# Mutations in a minibinder against a DinB-like protein

The target is a DinB-like domain-containing protein from unclassified candidate division NC10.

Target sequence: MTTEAGRRDALLAELDEAFADLQRTYRDLSDAQKRVVMQGTWSVKDILVHIAGWHREMAAALARLARGEKPVPEGVDYKDVDAWNARWVEASRQTPVTAVERELADSFVGFRQGVGALPENRLAPGRTADKIIHEVGMDHYRHHAVQIRAWREREGL

Starting binder: MSEENAKKFEEFKSEYLKGVRALKAEIKANGGKGADEAYDALKADASKDAAKLKKDLGVSDEDAKDFVWEPLDAVTDTDWLKKIR

Predicted complex (target, then binder):
């Protein structure tokens, strides 16, 4: 009857599936293989780091939206995406891959909780939260899953 | 809410959204200047209008809350999200 009542659950299910699919692309790689540069200057580890970073920033943004607040705080500017990504990647240089994987899983839970806390009407297609969920979540995971699979095929991994 | 009042609510939303879209286009054209001020003004106006819609038309609390939410979509720049990859 009401697709609005089911949209949150559908988005959460899609997030879960896309995230699990991303994890399958690298789960059986060694830690050393996860540190090999695969795309530009980034390794699998670096990909996970920046996904976790965006999870944390956007979980907070979704929480602000749930309160009826602006998703980007005063004085914060996300337009220089490369600078945000570079800061997180550099800060994690000495972080073990296993700790990065744990942080990715933890930050996914936080992001997922942010989605779960929004009313159905705020999740309608094209609204701000809907864009955040797709671009930070499932579309992001699918994009990198394609990259990692292509790299593994090229390298015979 | 009556069918007549539901139609009035939809017409009011349509006219309100025209103004919101025009403001979003203006903010985008000037590089985002004044977005915070525009958001605050739109939210304040939407809150006053939501109270009137509840009183005059019987709009539910949930629909009135959603109406107040519309200004956030209007002034939020999301174009950068596609670049996080």
């Amino acid at each position: 009857m009401t697709t609005e009542a089911g949209r949150r659950d559908a988005l959460l299910a899609e997030l879960d599936e896309a995230f699990a699919d991303l994890q399958r692309t690298y789960r059986d790689l060694s830690d050393a293989q996860k540190r090999v540069v695969m795309q530009g200057t980034w390794s699998v580890k670096d990909i996970l780091v920046h996904i976790a970073g965006w999870h944390r920033e956007m979980a907070a943004a979704l929480a602000r939206l749930a309160r009826g607040e602006k998703p980007v705080p005063e004085g914060v500017d996300y337009k220089d995406v490369d600078a945000w990504n570079a800061r997180w990647v550099e800060a994690s240089r000495q972080t073990p891959v296993t700790a990065v994987e744990r942080e990715l899983a933890d930050s996914f839970v936080g992001f997922r909780q942010g989605v779960g806390a929004l009313p159905e009407n705020r999740l309608a297609p094209g609204r701000t939260a809907d864009k955040i969920i797709h671009e930070v979540g499932m579309d992001h995971y699918r994009h990198h899953a394609v990259q990692i699979r292509a790299w593994r095929e090229r390298e015979g991994l | 809410m009556s069918e007549e009042n539901a139609k009035k609510f939809e017409e009011f939303k349509s006219e309100y959204l025209k103004g919101v879209r025009a403001l979003k286009a203006e903010i985008k054209a000037n590089g985002g200047k004044g977005a915070d001020e525009a958001y605050d003004a739109l939210k304040a106006d939407a809150s006053k209008d939501a109270a009137k819609l509840k009183k005059d038309l019987g709009v539910s609390d949930e629909d009135a809350k959603d109406f107040v939410w519309e200004p956030l979509d209007a002034v939020t720049d999301t174009d950068w999200l596609k670049k996080i990859r």

All structures and binding effects described here are computed predictions, and none has been measured.

Variant 1. The starting binder receives glutamate in place of Asp45, a helix 2 residue with no steady target contact. This is predicted to improve binding greatly, and the variant becomes the incumbent. Glu45 also makes no steady contact. Elsewhere, binder Glu70 and Asp73 now pack against target Arg127 and Thr128, respectively, while binder Tyr39 loses its hydrogen bond to the backbone of target Gly68. The benefit may be indirect, since glutamate suits a helix better than aspartate.

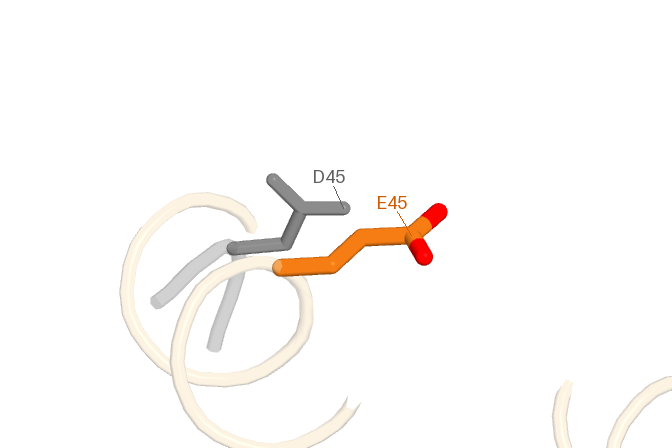
Glutamate in place of Asp45, with the old side chain gray and the new one orange; target residues, blue in the close-ups, are too distant to appear here. Only one of the repeated predictions is pictured each time, with dashes for its possible hydrogen bonds; a bond that most other predictions lack is treated as absent in the text.

Variant 2. Tyrosine goes in place of Trp80, which packs from helix 4 against target Trp54, Met58 and Tyr78. A much weaker binder is expected, and the incumbent stays. Tyr80 touches target Met58, Tyr78 and Val81 but misses Trp54, suggesting that the smaller ring fills this hydrophobic patch less well.

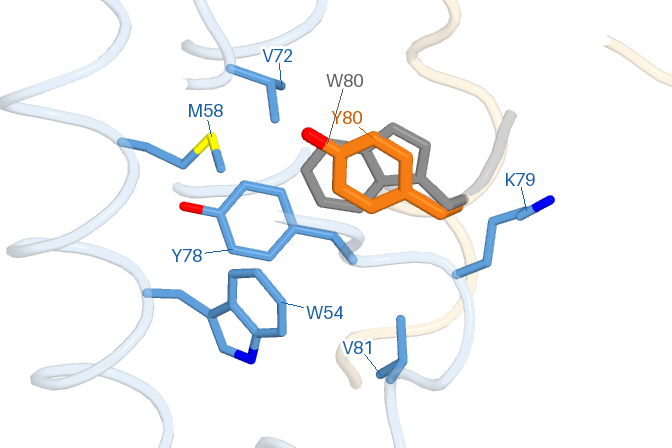
Tyrosine in place of Trp80, with target Trp54, Met58, Tyr78 and Val81.

Variant 3. The mutation is asparagine in place of Glu70, a helix 3 residue lying against target Arg127. It is predicted to impair binding and is dropped. Asn70 hydrogen-bonds to Arg127, but binder Asp73 no longer packs on target Thr128. A shorter, neutral side chain probably complements the arginine less well.

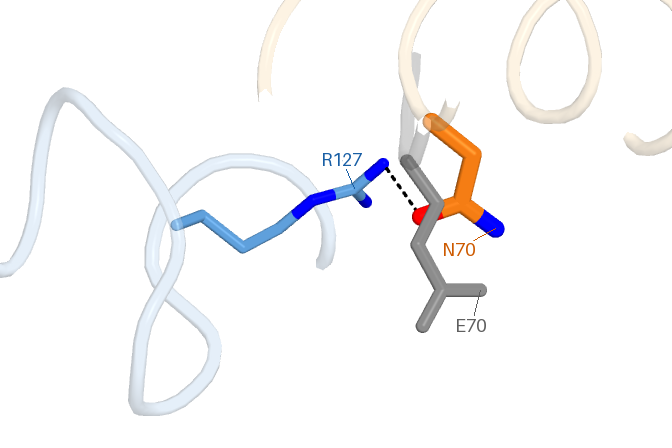
Asparagine in place of Glu70, beside target Arg127.

Variant 4. Helix 3 takes leucine in place of Asp73, which packs against target Arg127 and Thr128, forming a salt bridge with the first and a hydrogen bond with the second. Predicted binding is far poorer, so Asp73 stays. The variant cannot be placed on the target with confidence. Leucine can make neither polar interaction, which suggests that the carboxylate helps anchor the binder.

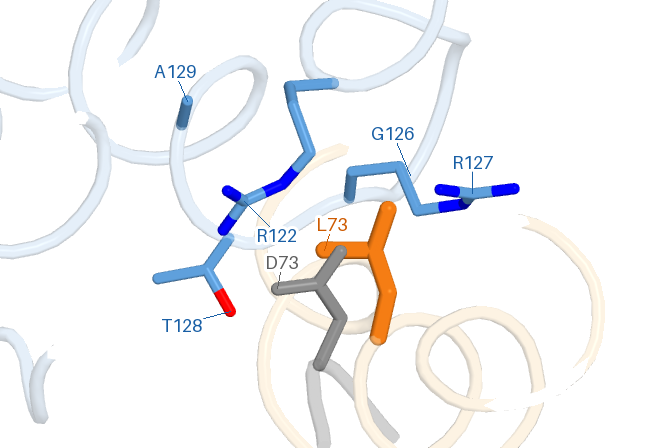
Leucine in place of Asp73, laid onto the earlier design's pose near target Arg122, Arg127 and Thr128.

Variant 5. Two mutations come together: lysine in place of Glu10, which has no steady target contact from helix 1, and leucine in place of Trp69, which packs from helix 3 on target Gly68 and Arg122. The result is expected to be a stronger binder and becomes the incumbent. Lys10 stays clear of the interface, Leu69 keeps only the Arg122 contact, and binder Asp36 gains a salt bridge to target Lys70. A large ring seems unnecessary at position 69, though neither mutation can be credited alone.

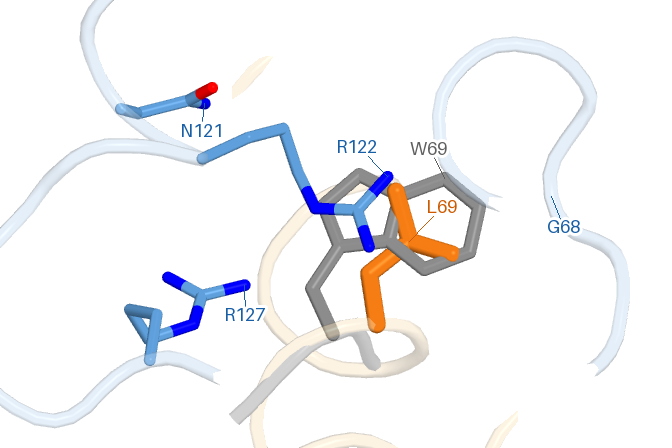
Leucine in place of Trp69, with target Gly68, Arg122 and Arg127.

Variant 6. This variant has asparagine in place of Leu69 and leucine in place of Glu70, residues that rest against target Arg122 and Arg127, respectively. The pair is predicted to impair binding severely and is discarded. Both new side chains only graze the target, and salt bridges from binder Asp40 to target Lys70 and from binder Asp73 to target Arg122 disappear. Poorer packing against the arginines is a plausible cause, but either mutation could be responsible.

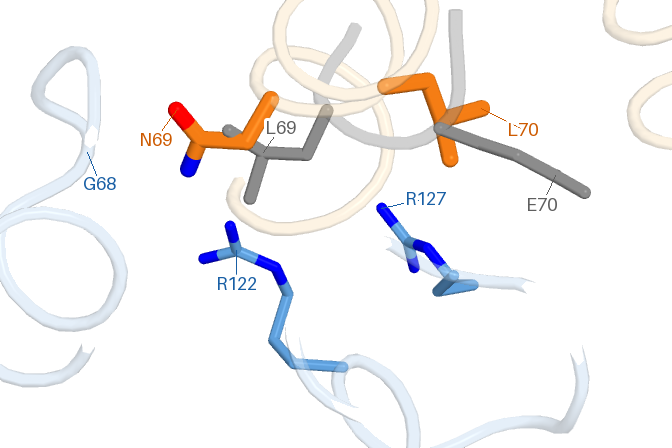
Asparagine in place of Leu69 and leucine in place of Glu70, near target Gly68, Arg122 and Arg127.

Variant 7. Tyrosine in place of Trp80 is now tried in the current incumbent, where the tryptophan still contacts target Trp54, Met58 and Tyr78. The variant is expected to be a weaker binder, and tryptophan is retained. Tyr80 reaches Met58 and Tyr78 but again misses Trp54, supporting the idea that this patch needs the larger ring.

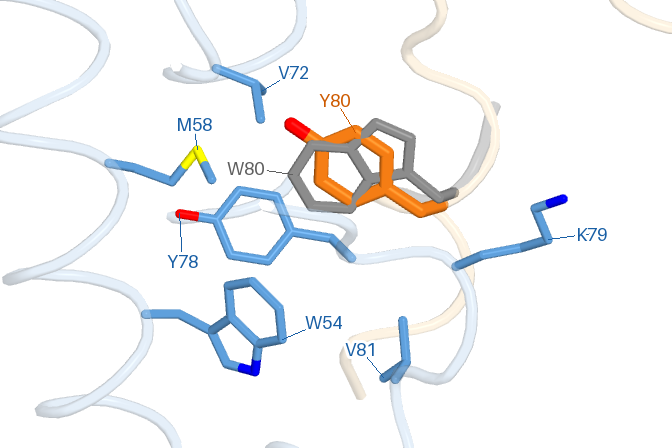
Tyrosine in place of Trp80, with target Trp54, Met58 and Tyr78.

Variant 8. Arginine goes in place of Glu62, a helix 3 residue that just brushes target Asn121. Predicted binding is essentially unchanged, and the incumbent stands. Arg62 finds no steady partner, although binder Asp66 gains a hydrogen bond to Asn121. Position 62 is probably too peripheral for its charge to matter much.

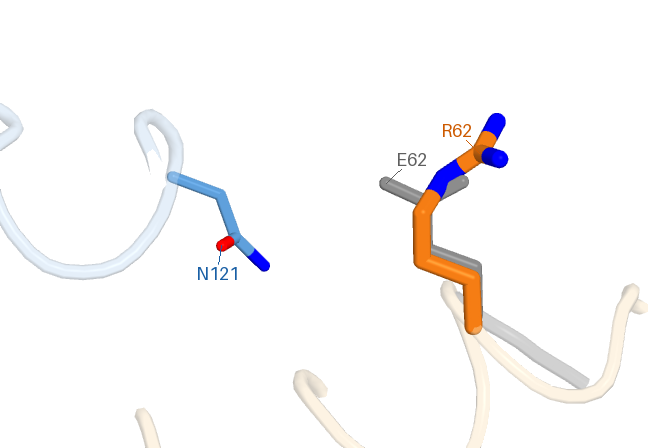
Arginine in place of Glu62, near target Asn121.

Variant 9. Helix 2 carries phenylalanine in place of Tyr39, whose ring lies against target Lys70. This is predicted to impair binding sharply, so tyrosine stays. Phe39 still packs on Lys70, but the salt bridges from binder Asp40 to that lysine and from binder Asp73 to target Arg122 are lost. The hydroxyl had no steady hydrogen bond to the target in the incumbent, so the local contacts do not explain the result.

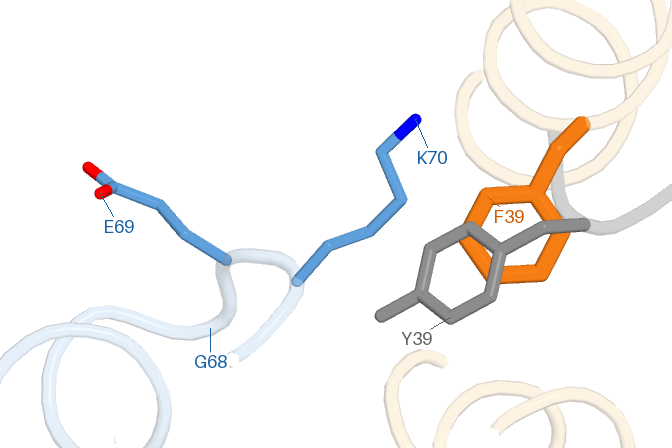
Phenylalanine in place of Tyr39, beside target Gly68, Glu69 and Lys70.

Variant 10. The mutation is alanine in place of Pro71, which sits in helix 3 without a steady target contact. A stronger binder is expected, and it takes over as the incumbent. Ala71 makes no steady contact either. Binder Asp66 gains a hydrogen bond to target Asn121, but that also appeared in variant 8 without benefit. More likely, removing proline steadies the helix that presents binder residues 66, 69, 70 and 73.

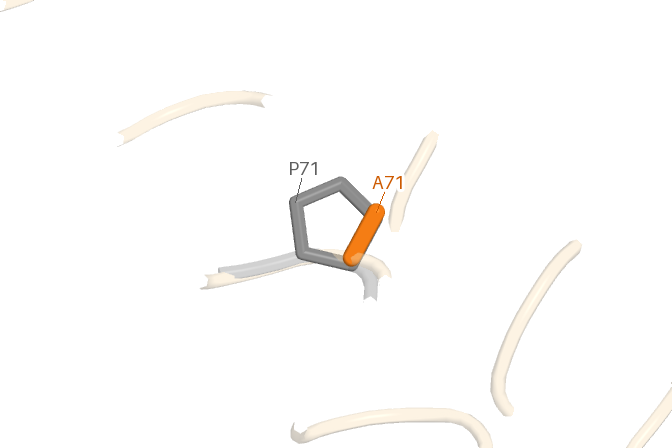
Alanine in place of Pro71, with no target residue near enough to be drawn.

Variant 11. Helix 4 receives methionine in place of Lys82, which only grazes target Glu135. The prediction is for about the same binding, and Lys82 is kept. Met82 is equally marginal, suggesting that the lysine's charge contributes little despite the nearby acid.

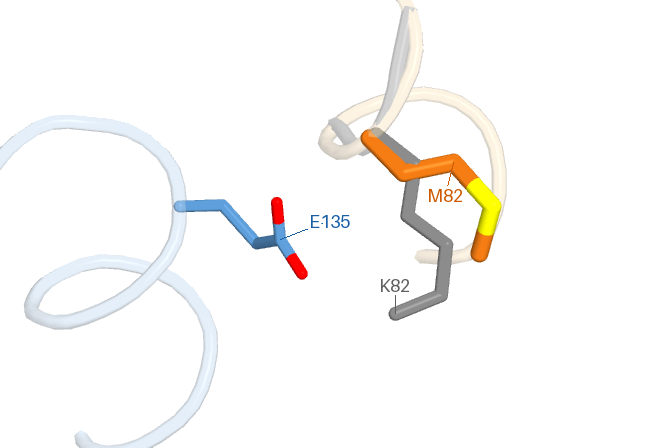
Methionine in place of Lys82, near target Glu135.

Variant 12. Tryptophan in place of Tyr39 is combined with tyrosine in place of Leu69; the old residues pack on target Lys70 and Arg122, respectively. Binding is predicted to hold roughly level, and neither mutation is adopted. The new rings keep those contacts, with Trp39 also reaching target Glu69 and Tyr69 reaching target Gly68. The added packing may be offset by the loss of salt bridges from binder Asp36 to target Lys70 and from binder Asp73 to target Arg122.

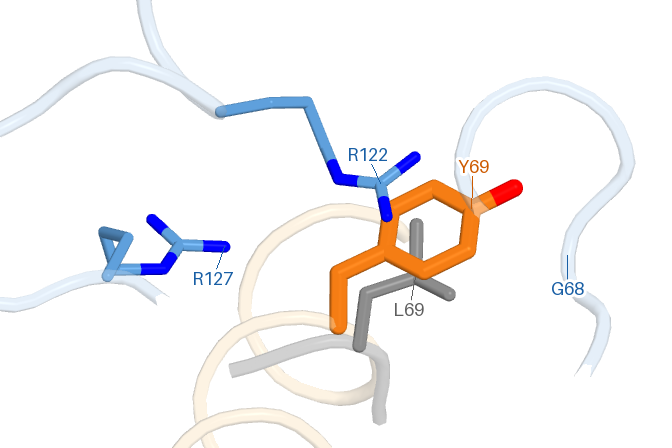
Tyrosine in place of Leu69, with target Gly68, Arg122 and Arg127.

Variant 13. Valine goes in place of Ile84 in helix 4. The isoleucine packs against target Trp54, Val81, Val136 and His140, and its backbone hydrogen-bonds to target His50 and Asn85. The variant is expected to bind about as well as the incumbent, which remains. Val84 loses touch with Val81 and Val136 but keeps the rest, so the backbone bonds and the packing on Trp54 and His140 may be sufficient.

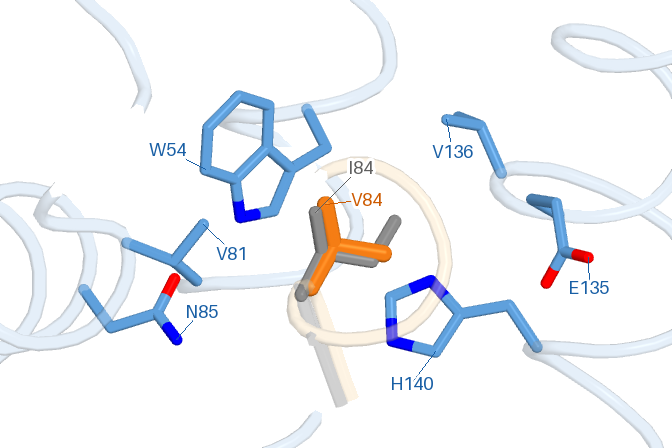
Valine in place of Ile84, among target Trp54, Val81, Asn85, Val136 and His140.

Variant 14. The mutations are glycine in place of Asp36 and serine in place of Asp66. In helix 2, Asp36 forms a salt bridge with target Lys70, though it also lies near the like-charged target Glu74. In helix 3, Asp66 hydrogen-bonds to target Asn121 and pairs with target Arg127. Together the mutations are predicted to impair binding, and both are dropped. Gly36 scarcely meets Lys70, and Ser66 makes only a hydrogen bond to Arg127. The lost charge pairing probably matters, and glycine may loosen its helix, but the effects cannot be separated.

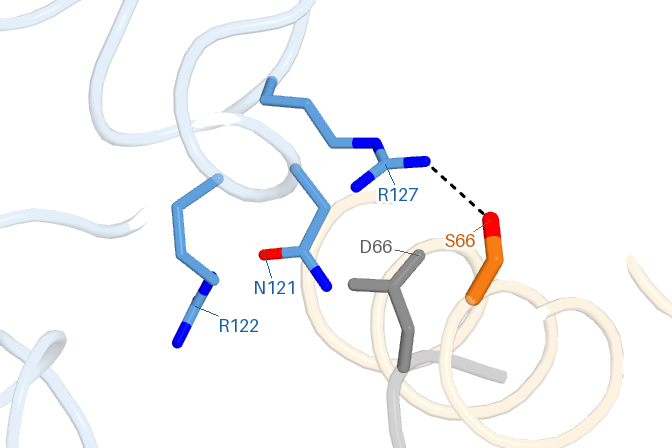
Serine in place of Asp66, with target Asn121, Arg122 and Arg127.

Variant 15. Glutamate in place of Asp40, a helix 2 salt-bridge partner of target Lys70, accompanies asparagine in place of Lys82, which brushes target Glu135. No appreciable change in binding is predicted, and the incumbent is kept. Both new residues make only glancing contact with those partners. The Asp40 salt bridge appears dispensable in this combination, perhaps because binder Asp36 pairs with the same lysine.

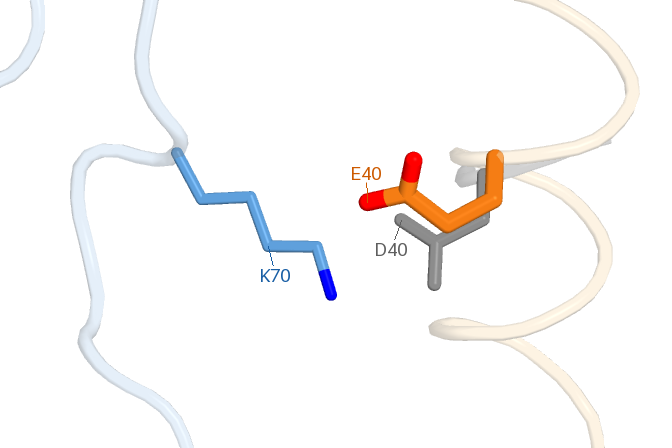
Glutamate in place of Asp40, near target Lys70.

Variant 16. Helix 2 takes asparagine in place of Lys43, which hydrogen-bonds to the backbone of target Gly68. Expected binding is much the same, so the incumbent stays. The shorter Asn43 has no steady target contact, suggesting that this hydrogen bond adds little.

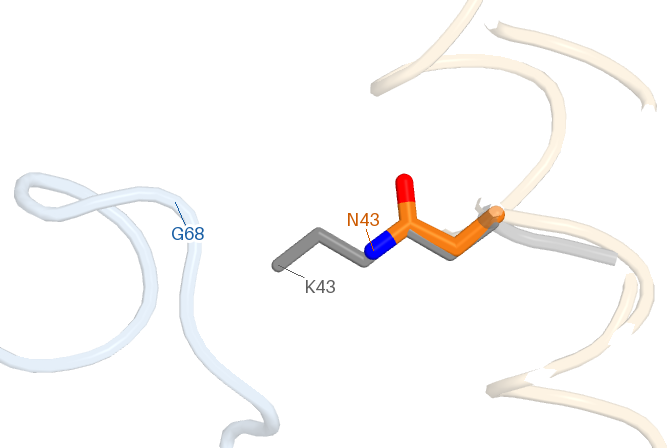
Asparagine in place of Lys43, near target Gly68.

The best design overall is variant 10, which carries Lys10, Glu45, Leu69 and Ala71. Its interface is modelled with confidence, and it is expected to be a much stronger binder than the starting design.

Final binder: MSEENAKKFKEFKSEYLKGVRALKAEIKANGGKGADEAYDALKAEASKDAAKLKKDLGVSDEDAKDFVLEALDAVTDTDWLKKIR

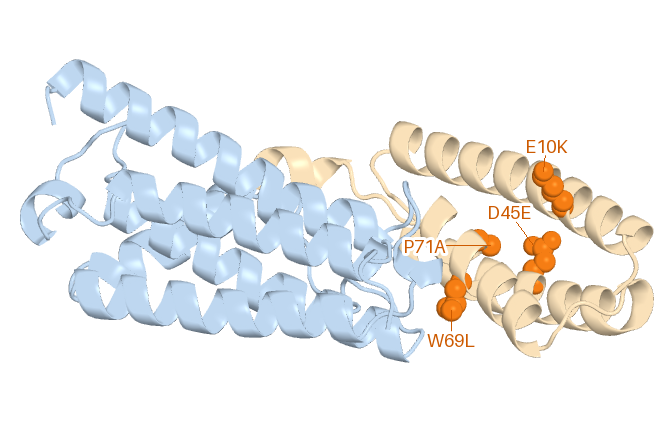
The whole final complex, with the target pale blue, the binder pale orange and the side chains that differ from the start as orange spheres.

Against this target, the predictions favor an acidic helix 3 facing target Arg122 and Arg127. Binder Asp73 pairs with both and hydrogen-bonds to target Thr128, supported by binder Asp66 and Glu70, while leucine suffices at position 69. On helix 4, they favor tryptophan at 80 for the patch of target Trp54, Met58 and Tyr78, and isoleucine or valine at 84. Binder Thr78, Leu81 and Arg85 also engage the target around Lys131, Glu135 and His140, but were never varied. On helix 2, they favor Tyr39 against target Lys70, with an acidic residue nearby. Helix-friendly residues without direct contacts, Glu45 and Ala71, also improve predicted binding, whereas the changes tried at 43, 62 and 82 make little difference.

The predictions argue against leucine at 73, asparagine at 70, tyrosine at 80, phenylalanine at 39 and proline at 71. They also disfavor combining Asn69 with Leu70, or Gly36 with Ser66.